User: The target is a DUF2599 domain-containing protein from Micrococcaceae, possibly just one domain of it.

Target sequence: MNSIYPITADPWLGVDLYTNVYISTGGDADGQGWKINATPTTWGKANRAPHIWFAHRDELKTKAGRWNESVQEQLYCHIAGYPRSLPEYNLESWRPVVNWSISLAKYRCNPYSGAIS

Starting antibody Fv: VH: DVQLQESGPSLVKPSQTLSLTCSVTGDSITNGVWSWIRKFPGNRLEYMGYVTYDGIIFYNPSLKSRISITRDTSKNQYYLDLNSVTTEDTATYYCANLLLTYWGQGTLVTVSA VL: DIVLTQSPATLSVTPGNSVSLSCRASQSISSYLHWYQQKSHESPRLLIKFASQRHSGIPSRFSGSGSGTDFTLSINSVETEDFGMYFCQQSSLLPFTFGGGTKLEIK

A model of the two together, with the target as the first chain:
Amino acid sequence: MNSIYPITADPWLGVDLYTNVYISTGGDADGQGWKINATPTTWGKANRAPHIWFAHRDELKTKAGRWNESVQEQLYCHIAGYPRSLPEYNLESWRPVVNWSISLAKYRCNPYSGAIS
Amino acid sequence: DVQLQESGPSLVKPSQTLSLTCSVTGDSITNGVWSWIRKFPGNRLEYMGYVTYDGIIFYNPSLKSRISITRDTSKNQYYLDLNSVTTEDTATYYCANLLLTYWGQGTLVTVSA
Amino acid sequence: DIVLTQSPATLSVTPGNSVSLSCRASQSISSYLHWYQQKSHESPRLLIKFASQRHSGIPSRFSGSGSGTDFTLSINSVETEDFGMYFCQQSSLLPFTFGGGTKLEIK
């Protein structure tokens, strides 16, 4: 029973999910951190179903040119629970790796040093 | 301690809407993310969906838009509606928090003519 | 959807002996795998979270290990109250999914 929605219109091939993707640096204590700043398009805000999460990840990873598990879980948390009015996602490499569901439940997608599951 | 308790009818006729209530005590539902899960005969568990503290919804695509999760913060309750049920929706229904650390006791709902 | 395959389906054990239960994921889920116990007529009870972290109040005879796709729940010196169903569950991606379960039964 692995029903899927038709995804015949592949969003990352034909329509961008994010625009204005840019990197900031130096936000962590060591000055080695980076932050992906990404504005979802109208299509990206509307298309947040779980089977599309890989398209979100792959587009941002490609456009940013850098990635780690922390920003991946932050992205998934933003897709899973942030209001559609949020203008920009800020995914910060120096935040601890916290599963998106923990971050959603306990940290509103902003886990900090010492955050526990 | 957070406690959850399901309530609603135990028998629903095919094509009707299955409606359940989860009553939460020990915390405000505006402080968490709240789930519905069901267990079919034969011990298969299915995660159905959640509602967040800001009212953001997730529904399992397997339910094909038949599912609705709503809440009433003044009563500290959240709700499951499952439309157009068939006998294959017979299951024990549980409410739980998102992290599945607190579960209700479960309520068996039988869909039968 | 991420498929979790539990094995064996049934484990018969004499109290006092130790057992291991397997859960395998269809793709990497990092350490985002959780173990539950469910006895007859009860709701599921969280035992192990994030592959290896014992939930509060869970006896030390329960332990978990693994990452990626292969996970194990171990019960040292099984007690009579341990008999019942055991499920794994992943929180890596939505929808959350559960394994088909392992029934732990007396000899």

What is the binding site like?

Reply: Target helices present nonpolar residues, including Pro50, Trp53, Trp100, Ile102 and Leu104, and the site also holds charged Glu69, Lys106 and Arg108. All structures and binding changes here are predictions, not measurements. HC and LC mark the antibody's heavy and light chains, each numbered sequentially.

User: Does the HC p.Tyr53Ile variant lose affinity?

Reply: Yes, predicted affinity is lost. In CDR-H2, tyrosine lies against target Leu104 and Arg108 and hydrogen-bonds to the Leu104 backbone. Isoleucine only grazes Arg108, so the missing ring and hydroxyl probably explain the loss. Tyrosine stays.

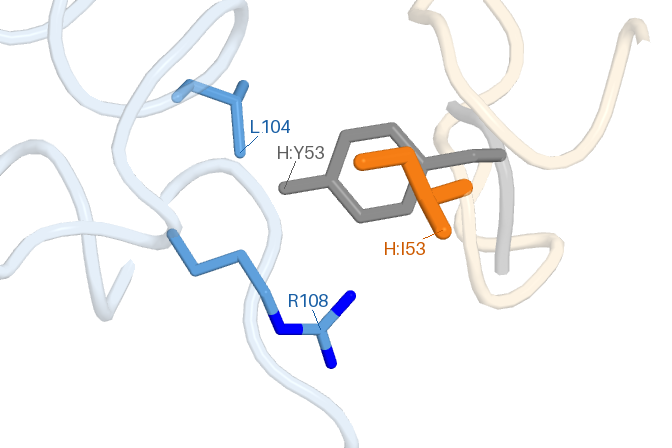
HC p.Tyr53Ile, with the old side chain gray, the new one orange, and target Leu104 and Arg108 blue. Throughout, dashed lines are the polar contacts of just the one model drawn; a bond that most other predictions lack is treated as absent in the text.

User: Should I expect LC p.Leu94Tyr to leave binding intact, or change it?

Reply: Expect it to stay intact. Either side chain at this CDR-L3 position meets target Pro50, Trp53 and Trp100, while HC Phe58 shifts from target Pro50 to Arg48. This nonpolar patch seems to accept a ring without rewarding it, so the starting design remains the incumbent, the best so far.

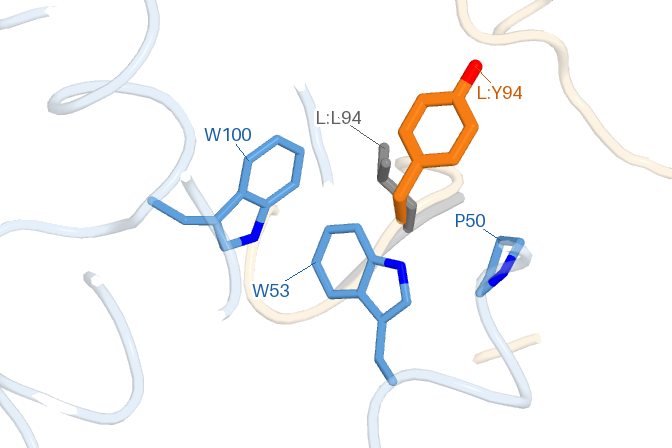
LC p.Leu94Tyr beside target Pro50, Trp53 and Trp100.

User: Is LC p.Leu94Glu a poorer binder than the incumbent?

Reply: Yes, it is predicted to be poorer. Glutamate touches the same three target residues as leucine, but burying a charge among them likely costs hydration with no salt bridge in return. Leucine is kept.

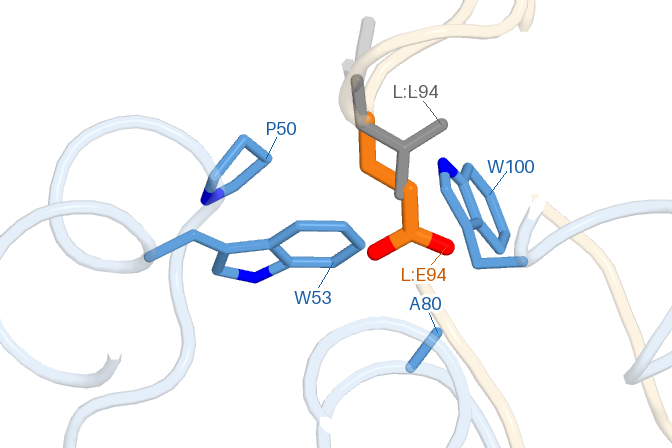
LC p.Leu94Glu with target Pro50, Trp53, Ala80 and Trp100.

User: Claim: LC p.Tyr32Thr and the incumbent bind about equally. True or false?

Reply: True, as modelled. The CDR-L1 tyrosine hydrogen-bonds to target Glu69 and rests against Glu73 and Asn99, whereas threonine just brushes Asn99. Hydrogen bonds elsewhere are lost too, though the HC Thr30 backbone gains one to target Arg108, perhaps partly compensating. The incumbent stands.

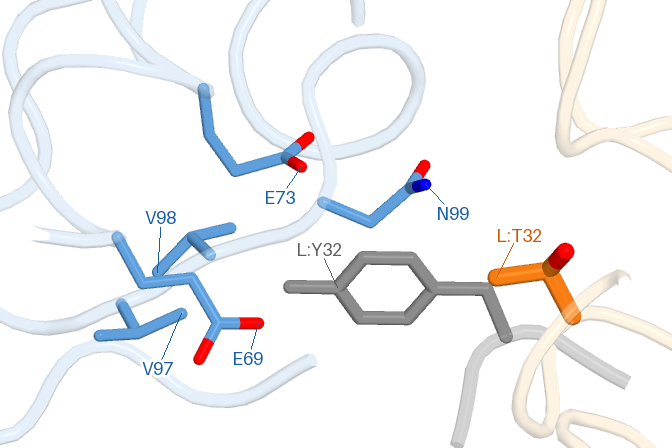
LC p.Tyr32Thr near target Glu69, Glu73 and Asn99.

User: Is HC p.Leu99His with LC p.Phe50Leu an improvement or a regression?

Reply: Neither; predicted binding is on par. In CDR-H3, histidine trades leucine's contacts with target Ser101, Ile102 and Ala105 for Lys106. In CDR-L2, leucine keeps target Ile102 and Ser117 but loses Asn99. This round cannot separate the mutations, and neither is kept.

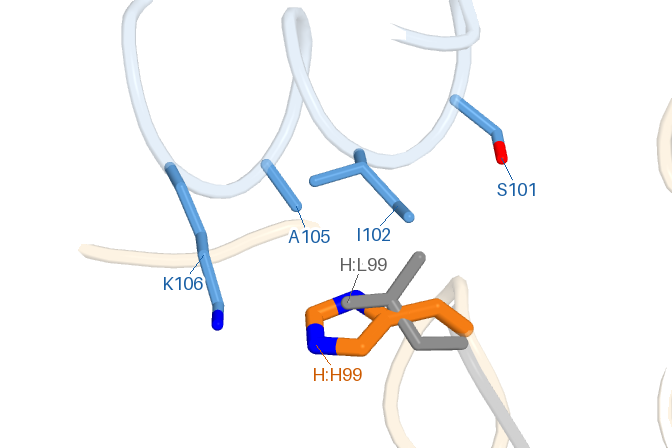
HC p.Leu99His with target Ser101, Ile102, Ala105 and Lys106.

User: So if I introduce HC p.Gly32Asp and LC p.Pro95Asn, does binding go down?

Reply: No, predicted binding goes up. Neither original residue touches the target consistently. The CDR-H1 aspartate now skims target Ala105 and the CDR-L3 asparagine skims Pro50, while LC Phe96 loses target Ser101. Such faint contacts don't explain the gain, and neither mutation can take sole credit. Both enter the incumbent.

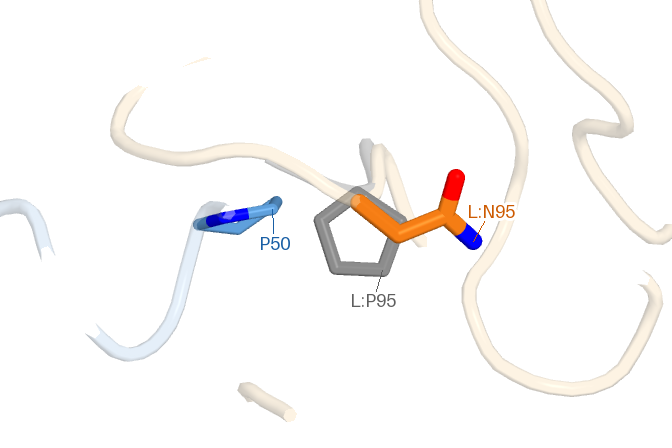
LC p.Pro95Asn beside target Pro50.

User: Does combining HC p.Tyr53Phe and LC p.Leu94His cost affinity?

Reply: Yes, computed affinity falls. Phenylalanine still meets target Leu104 and Arg108 but cannot make tyrosine's hydrogen bond. Histidine adds a hydrogen bond to the target Pro50 backbone but gives up Trp100. HC Asp54 also loses its salt bridge to target Arg108. Either mutation could be responsible, and both are dropped.

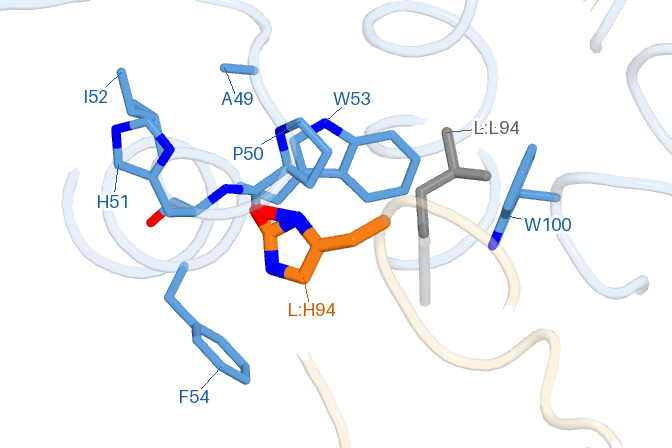
LC p.Leu94His with target Pro50, Trp53 and Trp100.

User: Would LC p.Phe96Tyr leave binding intact, or change it?

Reply: It is predicted to leave it intact. Either ring in CDR-L3 sits against target Trp100, and the added hydroxyl finds no target partner. Phenylalanine stays.

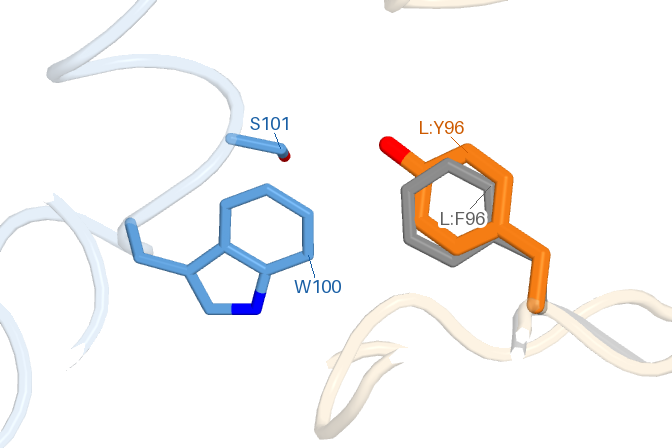
LC p.Phe96Tyr near target Trp100 and Ser101.

User: Is LC p.Gln53Glu a poorer binder than the incumbent?

Reply: No, it is modelled as equivalent. The CDR-L2 glutamine's hydrogen bond to target Ser117 becomes a glancing contact, suggesting that the bond contributes little. Glutamine is retained.

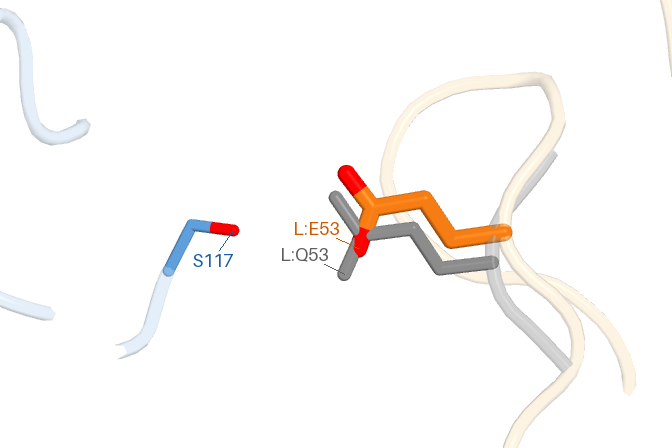
LC p.Gln53Glu beside target Ser117.

User: True or false: HC p.Phe58Met binds about as well as the incumbent.

Reply: True, by prediction. This CDR-H2 position exchanges target Pro50 for Arg48 and Ala80, so flexible methionine may find comparable packing. The incumbent is unchanged.

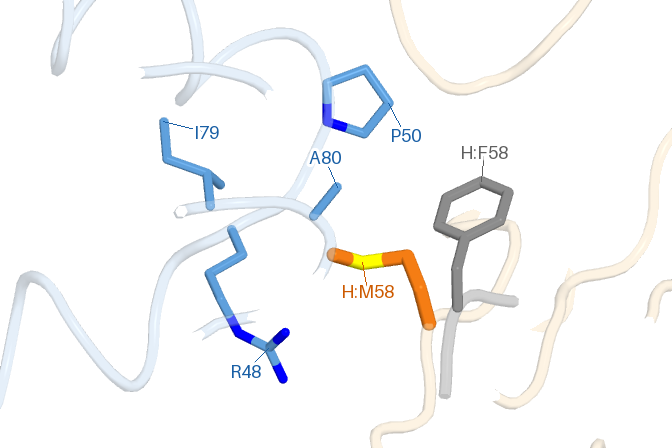
HC p.Phe58Met with target Arg48, Pro50 and Ala80.

User: For binding, is LC p.Phe50Ile an improvement or a regression?

Reply: A predicted improvement. Isoleucine keeps target Ile102 and Ser117 and releases Asn99. Elsewhere, LC Ser30 gains a hydrogen bond to target Glu69 and LC Phe96 regains Ser101, but HC Asp54 loses its salt bridge and LC Lys49 nears the similarly charged target Lys106.

A compact, branched side chain may fit better. Yet leucine makes the same contacts without a gain when paired with HC p.Leu99His, so the cause is uncertain. Isoleucine joins the incumbent.

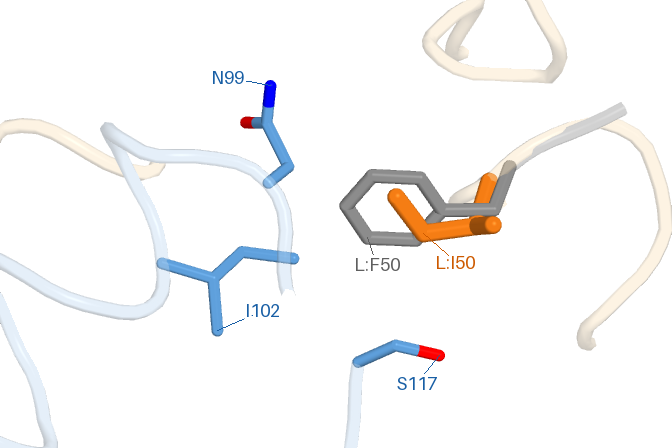
LC p.Phe50Ile with target Asn99, Ile102 and Ser117.

User: So if I introduce HC p.Ile56Ser, does binding go down?

Reply: Yes, it is predicted to drop. In the incumbent, this CDR-H2 isoleucine covers target Gly81 and Tyr82. Serine instead touches Pro83 and hydrogen-bonds to Arg84, which apparently cannot replace the nonpolar cover. Isoleucine stays.

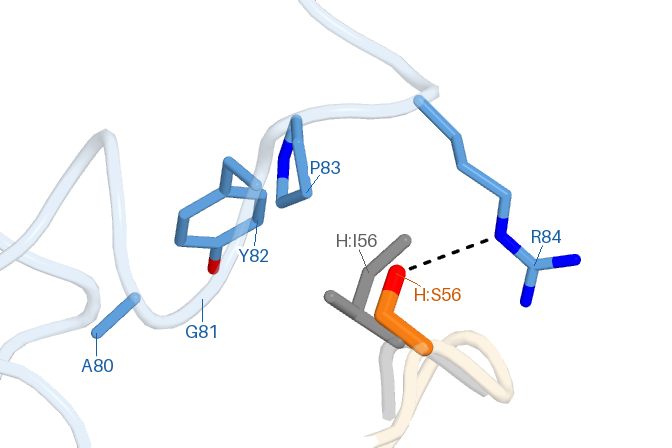
HC p.Ile56Ser near target Gly81, Tyr82, Pro83 and Arg84.

User: Does the LC p.Lys49Arg variant lose affinity?

Reply: No, computed affinity is preserved. Either residue at this framework position puts a positive charge near target Lys106, so any repulsion presumably persists. Lysine remains.

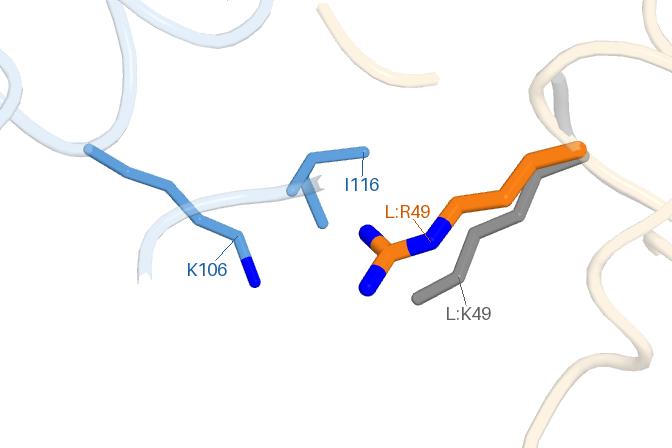
LC p.Lys49Arg with target Lys106 and Ile116.

User: Should I expect LC p.Leu93Ile plus LC p.Asn95Leu to change binding?

Reply: No, expect it to stay intact. In CDR-L3, isoleucine matches leucine's nonpolar contacts with target Trp53, Phe54 and Tyr76, and LC position 95 still scarcely reaches target Pro50. Neither mutation is carried forward.

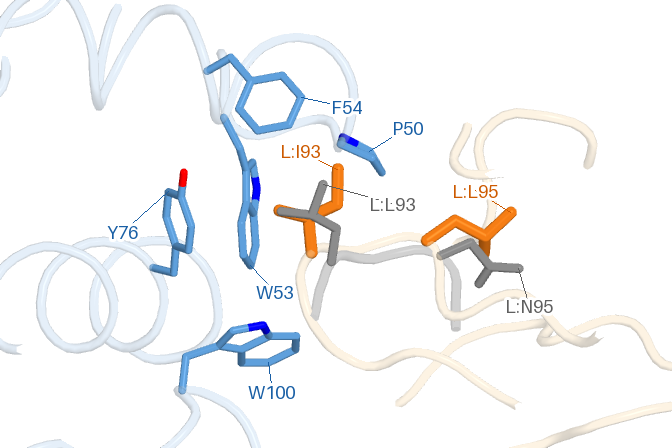
LC p.Leu93Ile and LC p.Asn95Leu with target Pro50, Trp53, Phe54 and Tyr76.

User: Is LC p.Leu94Ala a poorer binder than the incumbent?

Reply: No, it is predicted to bind better. Alanine keeps target Trp53 and Trp100 but leaves Pro50, against which LC Asn95 now settles. HC Tyr50 gains packing with target Ala80, while LC Leu93 loses target Tyr76 and LC Phe96 loses Ser101. Tyrosine's result suggests bulk is tolerated here, but a small nonpolar residue may let its neighbours seat better. Alanine is adopted.

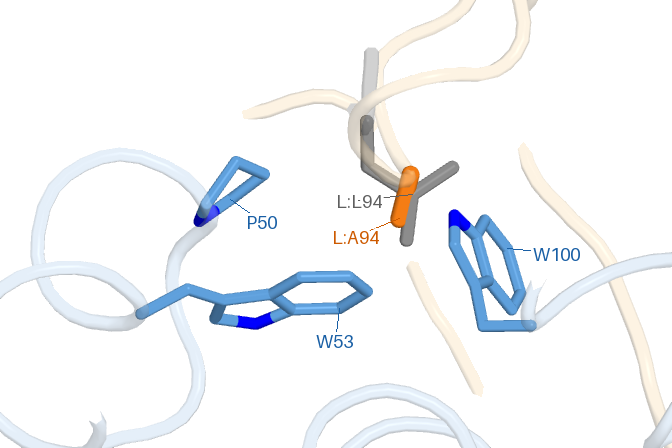
LC p.Leu94Ala beside target Pro50, Trp53 and Trp100.

User: Which design is best overall?

Reply: The one carrying HC p.Gly32Asp, LC p.Phe50Ile, LC p.Leu94Ala and LC p.Pro95Asn. It is predicted to bind far better than the start, with a confidently modelled interface.

Final sequences: VH: DVQLQESGPSLVKPSQTLSLTCSVTGDSITNDVWSWIRKFPGNRLEYMGYVTYDGIIFYNPSLKSRISITRDTSKNQYYLDLNSVTTEDTATYYCANLLLTYWGQGTLVTVSA VL: DIVLTQSPATLSVTPGNSVSLSCRASQSISSYLHWYQQKSHESPRLLIKIASQRHSGIPSRFSGSGSGTDFTLSINSVETEDFGMYFCQQSSLANFTFGGGTKLEIK

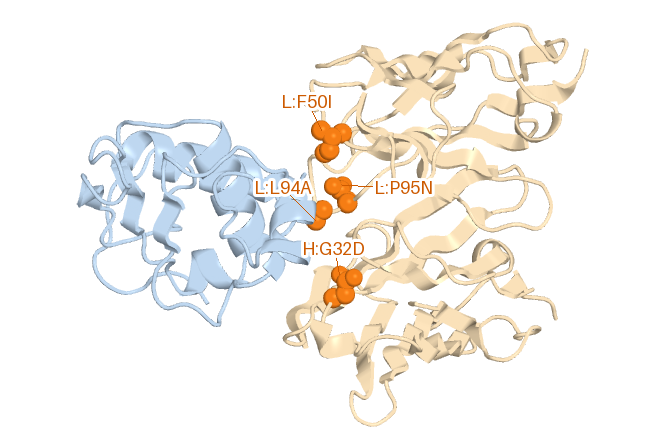
The whole complex, with the target pale blue, the antibody pale orange and side chains that differ from the start as orange spheres.

User: What does this target want from a binder?

Reply: The predictions favor nonpolar cover for its helices. LC Leu93, Ala94 and Phe96 meet the target's Trp53, Phe54 and Trp100 patch, while HC Val33, Leu98 and Leu99 cover the stretch around target Ile102 and Leu104. HC Tyr50, LC Ser91 and LC Ser92 add hydrogen bonds, though no round tests them.

They also favor tyrosine at HC 53, a hydrophobic side chain at HC 56, isoleucine at LC 50, small alanine at LC 94, and HC Asp32 together with LC Asn95. LC 32, LC 53, LC 96 and HC 58 tolerate the replacements tried. The predictions argue against isoleucine at HC 53, serine at HC 56, a negative charge at LC 94, and pairing HC Phe53 with LC His94.